# Designing a minibinder against adenylate kinase

Our target is adenylate kinase, with this sequence: MRIILLGPPGAGKGTQAKLISEEFSIPHISTGDIFRANIKEKTPLGIEAKRYIDNGQLVPDEVTIGIVKDRLTKDDCDNGFLLDGFPRTVAQAEALDEFLKGINKELDVALLIKVPEEFILERMTGRRVCTSCGASYHIRFNPPKIEGKCDICDNELIQRKDDTEATVKERLEVYSKQTYPLINYYKDNGIISEVNGTESINEVFGNISNILGRDK

We start from this 72-residue minibinder: EEELDEEDEEEADDLLFINDSQLREMIRMRYRNTGSVEAVRRKLTLFAERLGDEDIYESLTRRAEPFYRELQ

Computed backbone of the complex, before any changes:
């Protein structure tokens, strides 16, 4: 089972990625993690990637694709994988398809966890944190016992400065501009599947499992 | 703000995949929306720490510093 995971910030991708990885016995491959590992281990591609990062330049697609290919050829990927954070462009998606075709494999599904903007806005703008101990709350989904007060230390709760509606909307706009062409690419290839990310964790996973051919 | 949630962890990884022009714009956007250089610096420091590599942390810190100075 070879899966691409897509979804906006706040969609619960990481939670679902853990459940999918465990249920289907496939590795969850985070592009950030494999980049950091290659840089730390000073592989030839990691050294090259770090050079671009140090100079404030984009890592070229061939370097990024090379790092991903190296990971996907490991034995734990023989029965599939769940890719998170790659591809980020249509060019990278095309290169991934060419690589898989060259080893007589293909993606089974591009899984899109859909969440409406208003749900993401409510989820992110309703967050509150304690100024003293760092405990986290949500004004609707996990409210404190006393409004504006931490349950643990009774200190003030604040909204993080970057949880404002304006900031969250701009983050969602960046996501949309980057991801829309990629969604269209996979839709045109006929492998996109969408799930409603606003449901409970178990309901979302149940729907994912049905798409992937499991009865959960 | 010493914790990153799941969404923040995803955003921290994005720092590996942006150039300095994009980093400058991200810093300016966050400043425009928060009004605080200190808040922006603190958040990006947490992102850089989350990436978990000292060389990457030092690189991002060095790259971002001129852009903080442009704000104040």
């Amino acid at each position: 089972m070879r899966i691409i995971l897509l979804g906006p910030p706040g969609a619960g991708k990481g939670t679902q990625a853990k459940l999918i990885s465990e249920e289907f016995s496939i590795p969850h491959i985070s592009t950030g993690d494999i980049f950091r590992a290659n840089i730390k281990e000073k592989t030839p591609l990691g050294i090259e990637a770090k050079r671009y990062i140090d100079n404030g330049q984009l890592v070229p697609d061939e370097v990024t694709i090379g790092i991903v290919k190296d990971r996907l050829t490991k034995d734990d990927c023989d029965n599939g994988f769940l890719l998170d954070g790659f591809p980020r462009t249509v060019a990278q998606a095309e290169a991934l398809d060419e690589f898989l075709k060259g080893i007589n494999k293909e993606l089974d599904v591009a899984l899109l966890i859909k969440v409406p903007e208003e749900f993401i806005l409510e989820r992110m703008t309703g967050r509150r944190v304690c100024t003293s101990c760092g405990a986290s709350y949500h004004i609707r989904f996990n409210p404190p016992k006393i409004e504006g007060k931490c349950d643990i230390c009774d200190n003030e709760l604040i909204q993080r400065k970057d949880d404002t509606e304006a900031t969250v909307k701009e983050r969602l706009e960046v996501y949309s501009k980057q991801t829309y062409p990629l969604i269209n690419y996979y839709k045109d290839n006929g492998i996109i599947s969408e799930v409603n990310g606003t449901e409970s964790i178990n309901e979302v996973f149940g729907n994912i499992s049905n798409i992937l051919g499991r009865d959960k | 703000e010493e914790e990153l949630d799941e969404e923040d962890e995803e955003e921290a990884d994005d720092l590996l995949f942006i150039n300095d022009s994009q980093l400058r714009e991200m810093i300016r956007m966050r400043y425009r929306n928060t009004g605080s250089v200190e808040a922006v610096r603190r958040k990006l420091t947490l992102f850089a720490e989350r990436l978990g590599d000292e060389d990457i942390y030092e690189s991002l810190t060095r790259r971002a510093e001129p852009f903080y100075r442009e704000l104040q």

Every structure and every effect on binding described here comes from a structure prediction model, not from a laboratory test.

## 1. Asp5Asn, Glu6Tyr, Gln22Leu

Our first candidate combines Asp5Asn, Glu6Tyr and Gln22Leu, and it is predicted to weaken binding greatly. The model cannot place it with confidence. Asparagine lacks the charge for Asp5's salt bridge to the target's Arg127, while the other two positions only graze the target, but we cannot single out a culprit. The starting design remains the current lead.

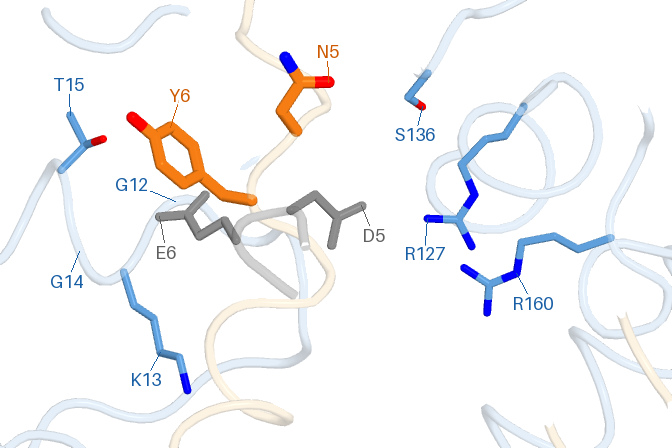
Glu6Tyr and Asp5Asn near the target's Gly14, Thr15 and Arg127, with old side chains in gray, new ones in orange and target residues in blue. Each close-up shows one of several predicted models, with close polar atoms joined by dashes; the text counts only contacts that most of the models share.

## 2. Arg63Phe

Next comes Arg63Phe, which the calculation strongly disfavors. The binder's arginine donates a hydrogen bond to the backbone of the target's Ile53 and rests against its Gly56. Phenylalanine has no side-chain donor, which may be why no reliable complex emerges.

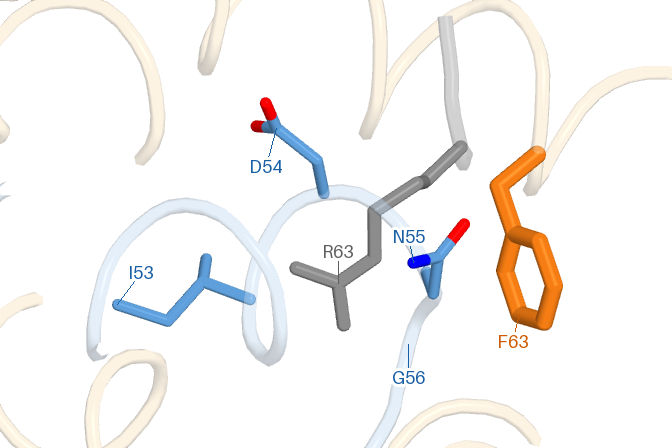
Arg63Phe beside target residues Ile53 through Gly56.

## 3. Asn33Pro

With Asn33Pro, predicted affinity decreases. In the binder's second helix, Asn33 lies against the target's Ala166 and Thr167 and hydrogen-bonds to its Glu170. Proline keeps only a faint touch on Thr167. The lost bond is a plausible cause, as is proline's tendency to strain a helix.

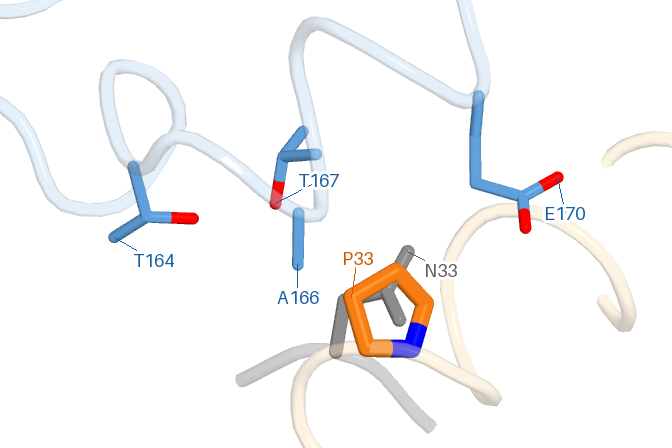
Asn33Pro facing the target's Ala166, Thr167 and Glu170.

## 4. Asp5Trp, Glu7Val, Met29Arg, Ser59Tyr

A candidate carrying Asp5Trp, Glu7Val, Met29Arg and Ser59Tyr is far less likely to bind, by the model. All four original residues meet the target: Asp5 at Arg127, Glu7 at Pro9 and Gly10, Met29 at Glu170, and Ser59 at Asp54. The new arrangement is too uncertain to read, though losing two acids and adding two bulky rings could well disrupt the fit.

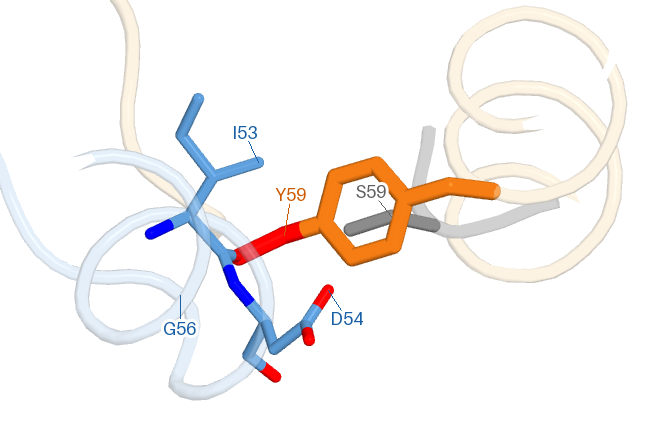
Ser59Tyr with the target's Ile53, Asp54 and Gly56.

## 5. Glu3Pro

Glu3Pro leaves predicted affinity about the same. We are in the binder's opening loop, where glutamate hardly reaches the target. Proline settles against the target's Val129 and Gly134, but that extra contact brings no evident benefit, so we keep the starting design.

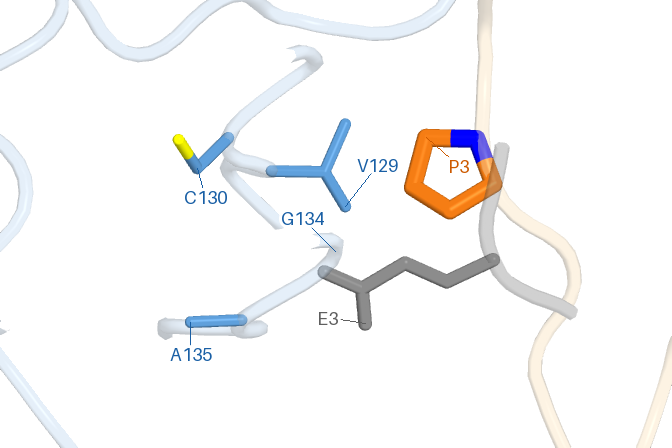
Glu3Pro next to the target's Val129 and Gly134.

## 6. Arg63Lys

Now take Arg63Lys: predicted affinity decreases sharply. Lysine keeps the positive charge and the hydrogen bond to the backbone of the target's Ile53, and adds another to Asp54. Nearby, however, the binder's Arg62 loses its bond to the Asp54 backbone, and its Ser59 switches from that residue's side chain to its backbone. Arginine's shape may support this network, though the contacts do not fully explain so large a drop.

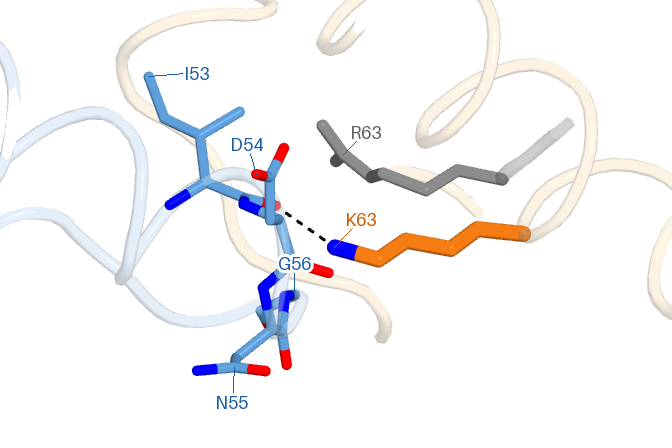
Arg63Lys against the target's Ile53, Asp54, Asn55 and Gly56.

## 7. Thr34Val, Arg42His, Arg50Tyr

Together, Thr34Val, Arg42His and Arg50Tyr are predicted to strengthen binding. Arg50, in the binder's third helix, holds a positive charge close to the target's Arg36. Tyrosine removes that repulsion, leans on the arginine and hydrogen-bonds to it. The binder's Asp53 and Asp55 also gain salt bridges to the target's Lys50.

Val34 touches the target's Lys161 more lightly than threonine does, and position 42 makes no lasting contact either way. Tyrosine therefore looks the likeliest contributor, although it is not tested alone. All three mutations enter the current lead.

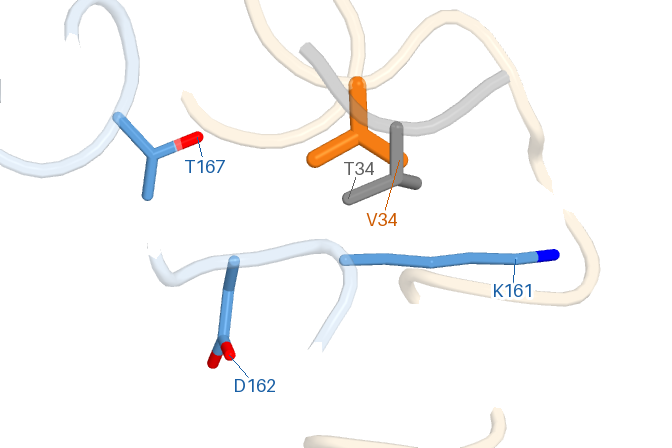
Thr34Val near the target's Lys161, Asp162 and Thr167.

## 8. Leu16Phe

With Leu16Phe, predicted affinity increases. At the end of the binder's first helix, leucine rests on the target's Ile53. Phenylalanine keeps that contact and reaches across to the target's Gly32, Phe35, Arg36 and Ile39. The larger ring appears to fill a mostly hydrophobic patch that leucine covers only partly. Here the credit belongs to a single mutation, and we carry it forward.

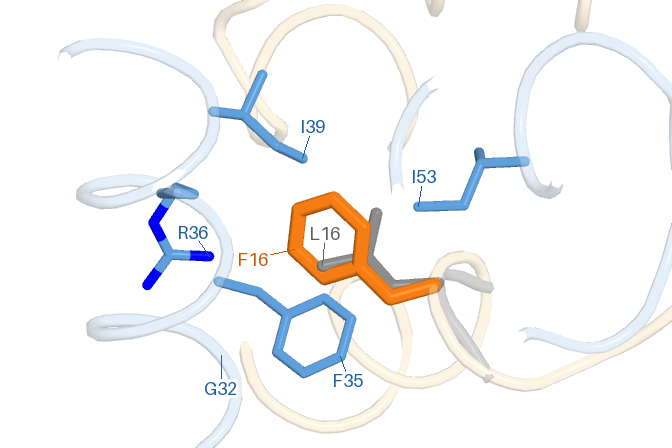
Leu16Phe among the target's Gly32, Phe35, Arg36, Ile39 and Ile53.

## 9. Asp20Asn, Asn33Pro, Tyr50Phe, Ile56Leu

The combination of Asp20Asn, Asn33Pro, Tyr50Phe and Ile56Leu is disfavored by the calculation. Asn20 preserves a backbone hydrogen bond to the target's Gly56, and Leu56 adds contact with the target's Ile39. Phe50, lacking a hydroxyl, loses the hydrogen bond to the target's Arg36. Proline is a reasonable suspect, given its result in candidate 3, but these effects are entangled.

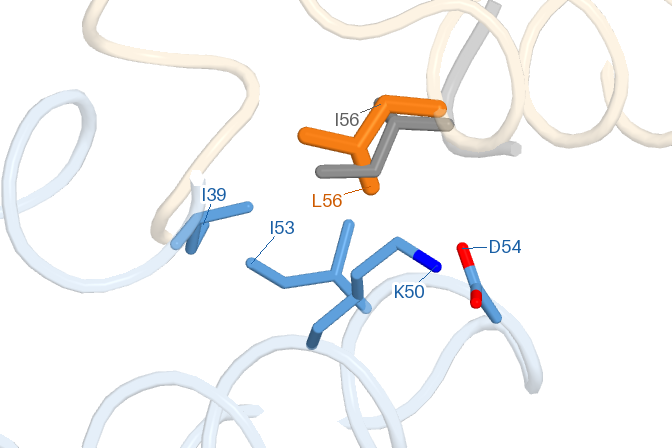
Ile56Leu beside the target's Ile39, Lys50 and Ile53.

## 10. Leu51Phe, Ile56Val, Arg63Met

Leu51Phe, Ile56Val and Arg63Met make the design much less likely to bind, by the model. There is no trustworthy placement to inspect. Valine shortens a side chain that meets the target's Lys50 and Ile53, and methionine cannot reproduce Arg63's hydrogen bond to the target backbone. The outcome fits the sensitivity we have already seen at binder position 63.

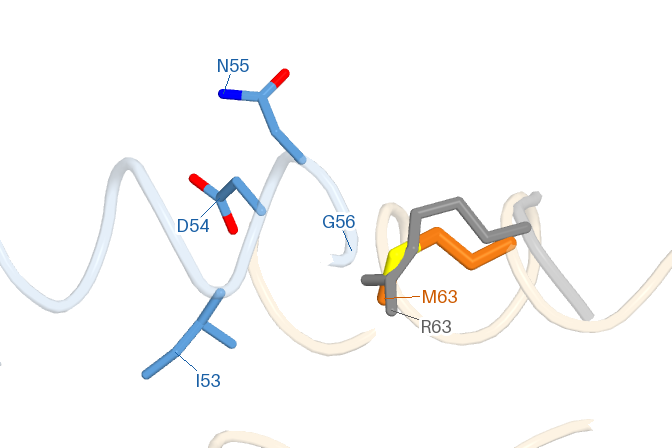
Arg63Met, overlaid on the earlier design's pose, near target residues Ile53 through Gly56.

## 11. Gln22His

Gln22His is predicted to weaken binding. At this position in the binder's second helix, glutamine and histidine both just brush the target's Leu58. The contacts do not explain this result.

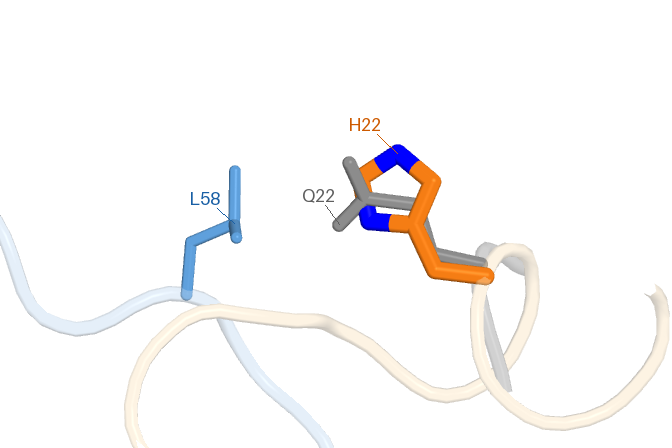
Gln22His and the target's Leu58.

## 12. Ile18Met, Asn33Glu, Lys43Arg

For Ile18Met, Asn33Glu and Lys43Arg, predicted affinity decreases greatly. Glu33 puts a negative charge beside the target's Glu170. Arg43 retains lysine's salt bridge to the target's Asp162, but now approaches the target's Arg127 and Arg171 as well as Arg160. Position 18 stays marginal, so we might infer that repulsion at the other two sites contributes.

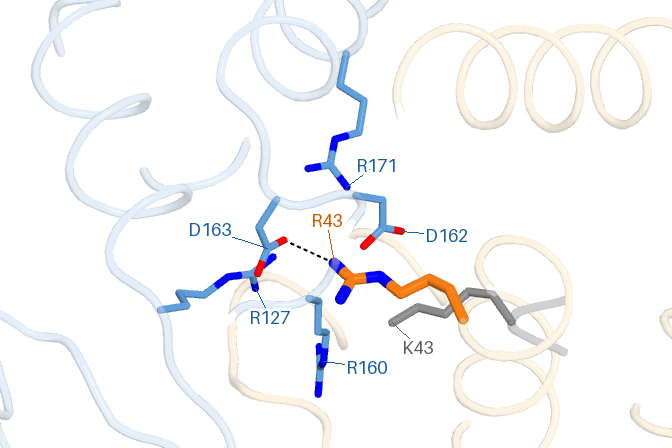
Lys43Arg amid the target's Arg127, Arg160, Asp162 and Arg171.

## 13. Glu11Tyr, Asp14Trp, Phe17Ile, Leu51Glu

Here we have Glu11Tyr, Asp14Trp, Phe17Ile and Leu51Glu, a set the calculation heavily disfavors. In the current lead, Glu11 and Asp14 form salt bridges with the target's Arg171 and Arg88, respectively, while Phe17 nestles against the target's Thr31, Phe35 and Arg88. Removing both acids and that ring probably costs important anchors, and the model finds no convincing way to seat the binder.

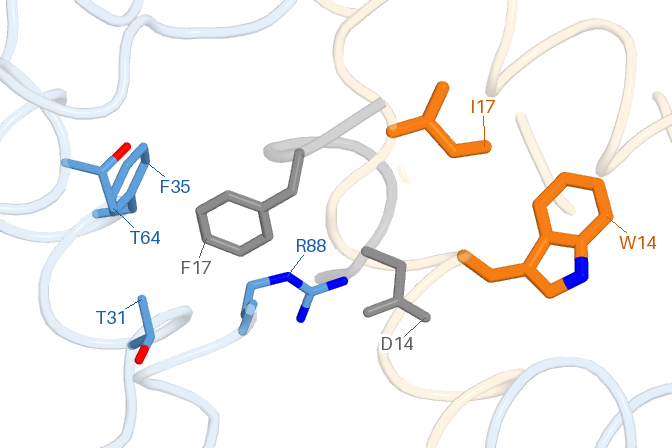
Phe17Ile and Asp14Trp, overlaid on the earlier design's pose, with the target's Thr31, Phe35, Thr64 and Arg88.

## 14. Lys43Arg

On its own, Lys43Arg is predicted to weaken binding. The salt bridge to the target's Asp162 survives, but the larger side chain lies against the target's Arg160 and nears its Arg127. That arginine also trades binder partners, from Glu7 to Asp8. Lysine may simply fit these crowded, positive surroundings more easily.

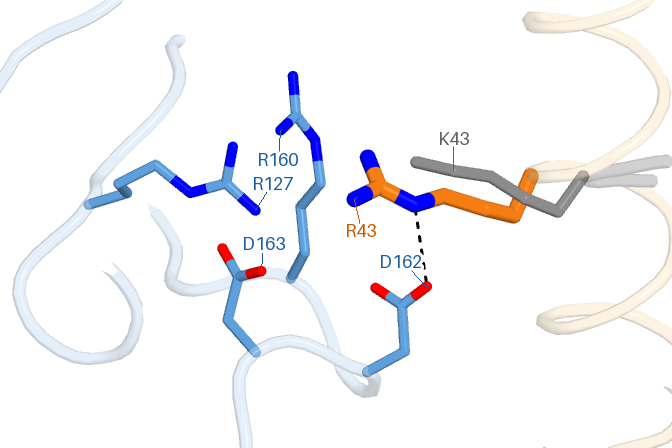
Lys43Arg with the target's Arg127, Arg160 and Asp162.

## 15. Asn33Pro, Lys43Arg, Ile56Leu, Glu58Arg

This candidate, with Asn33Pro, Lys43Arg, Ile56Leu and Glu58Arg, is less likely to bind, by the model. Arg43 again presses against the target's Arg160, Leu56 keeps the target's Ile53 but loses its Lys50, and position 58 has no consistent partner. Asn33Pro and Lys43Arg are each disfavored alone, which may be enough to account for the result.

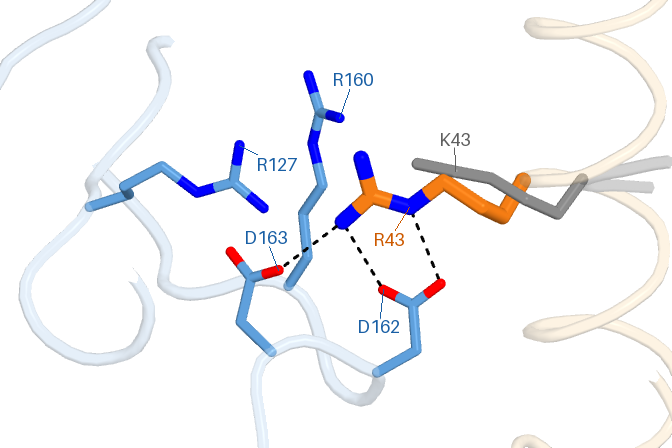
Lys43Arg near the target's Arg160, Asp162 and Asp163.

## 16. Ala39Tyr

Ala39Tyr makes no appreciable difference to predicted binding. From the binder's third helix, alanine scarcely reaches the target's Lys161, whereas tyrosine lies along Lys161 and Asp162 and hydrogen-bonds to the latter. Perhaps the gain is offset as the binder's Lys43 comes near the target's Arg171. Candidate 8 remains the current lead.

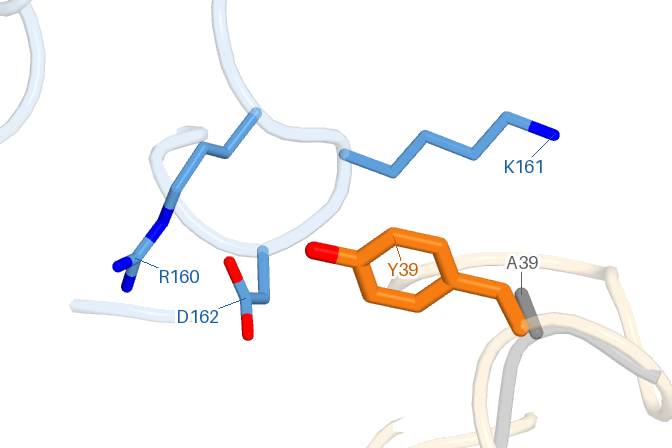
Ala39Tyr alongside the target's Arg160, Lys161 and Asp162.

## 17. Met29Arg, Ala39Tyr, Ile56Leu, Leu60Ile

Met29Arg, Ala39Tyr, Ile56Leu and Leu60Ile are jointly favored by the calculation. Arg29 keeps methionine's contact with the target's Glu170 and adds a salt bridge, while Tyr39 again bonds to the target's Asp162. In the fourth helix, Leu56 extends to the target's Asp54, Arg63 gains a hydrogen bond to that residue's backbone, and Ile60 just reaches the target's Ile53. Tyr50 gives up its hydrogen bond to the target's Arg36 but stays against it.

The new salt bridge is an appealing explanation, yet only Ala39Tyr has been tested alone, and it is neutral there. We carry all four mutations into the current lead.

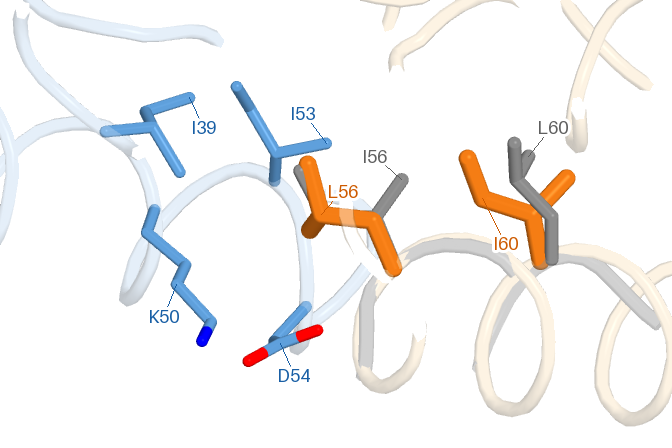
Ile56Leu and Leu60Ile facing the target's Ile39, Lys50, Ile53 and Asp54.

## 18. Glu1Asn, Phe16Ile, Asn33Lys, Tyr50Ile

With Glu1Asn, Phe16Ile, Asn33Lys and Tyr50Ile, predicted affinity decreases steeply. Of the target patch that phenylalanine covers, Ile16 retains only Phe35. Ile50 loses hold of the target's Arg36, and Lys33 lacks asparagine's hydrogen bond to the target's Glu170, which also loses its salt bridge with the binder's Arg32. Position 1 has little contact to lose, so the damage probably comes from among the other three.

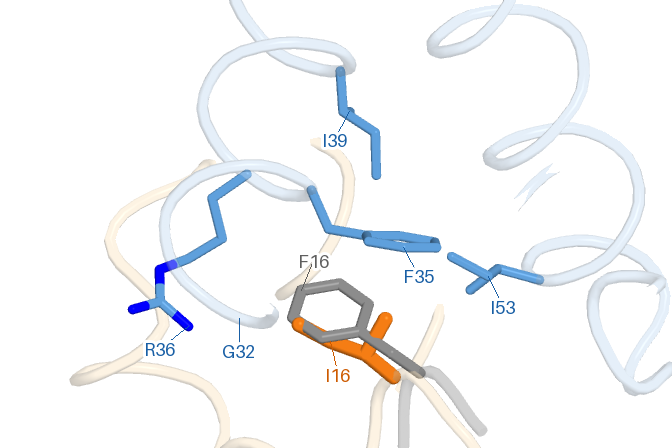
Phe16Ile with the target's Gly32, Phe35, Arg36, Ile39 and Ile53.

## What the predictions favor

Candidate 17 is our best design overall, with a predicted affinity far above that of the start and a confidently modelled interface. It carries Leu16Phe, Met29Arg, Thr34Val, Ala39Tyr, Arg42His, Arg50Tyr, Ile56Leu and Leu60Ile.

Here is its sequence: EEELDEEDEEEADDLFFINDSQLREMIRRRYRNVGSVEYVRHKLTLFAEYLGDEDLYESITRRAEPFYRELQ

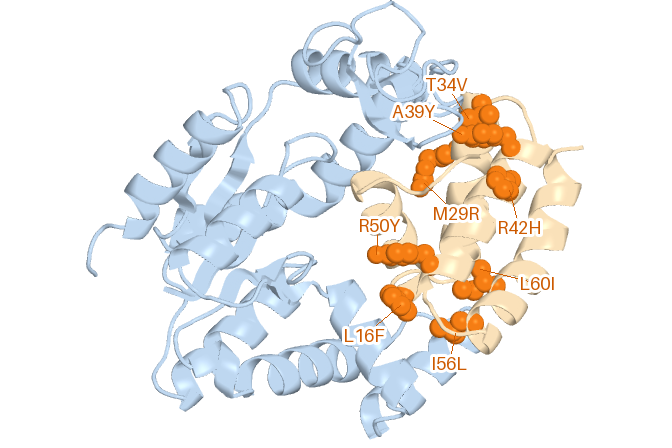
The whole final complex, with the target in pale blue, the binder in pale orange and side chains that differ from the start as orange spheres.

So what does this target want? The predictions favor an acidic opening stretch on the binder, where Asp5, Asp8, Glu10, Glu11, Asp13 and Asp14 meet a positive surface formed by the target's Lys13, Arg36, Arg88, Arg127, Arg160 and Arg171. They also favor aromatic rings around the target's Phe35 and Arg36. The evidence is clearest for the binder's Phe16, while support for Phe17 and Tyr50 comes from combined mutations.

Near the target's Glu170, the favored design offers a positive Arg29 and Arg32 and a neutral, hydrogen-bonding Asn33. It pairs Lys43 with the target's Asp162. Around the target's Ile53 and Asp54, it supplies a hydrophobic side chain at position 56 and hydrogen bonds from Ser59 and Arg63.

The predictions argue against stripping away the acids or rings, putting proline at binder position 33 or histidine at 22, and adding like charges opposite the target's Arg36 or Glu170. They also warn us against treating lysine and arginine as interchangeable: in this binder, the model prefers lysine at 43 and arginine at 63.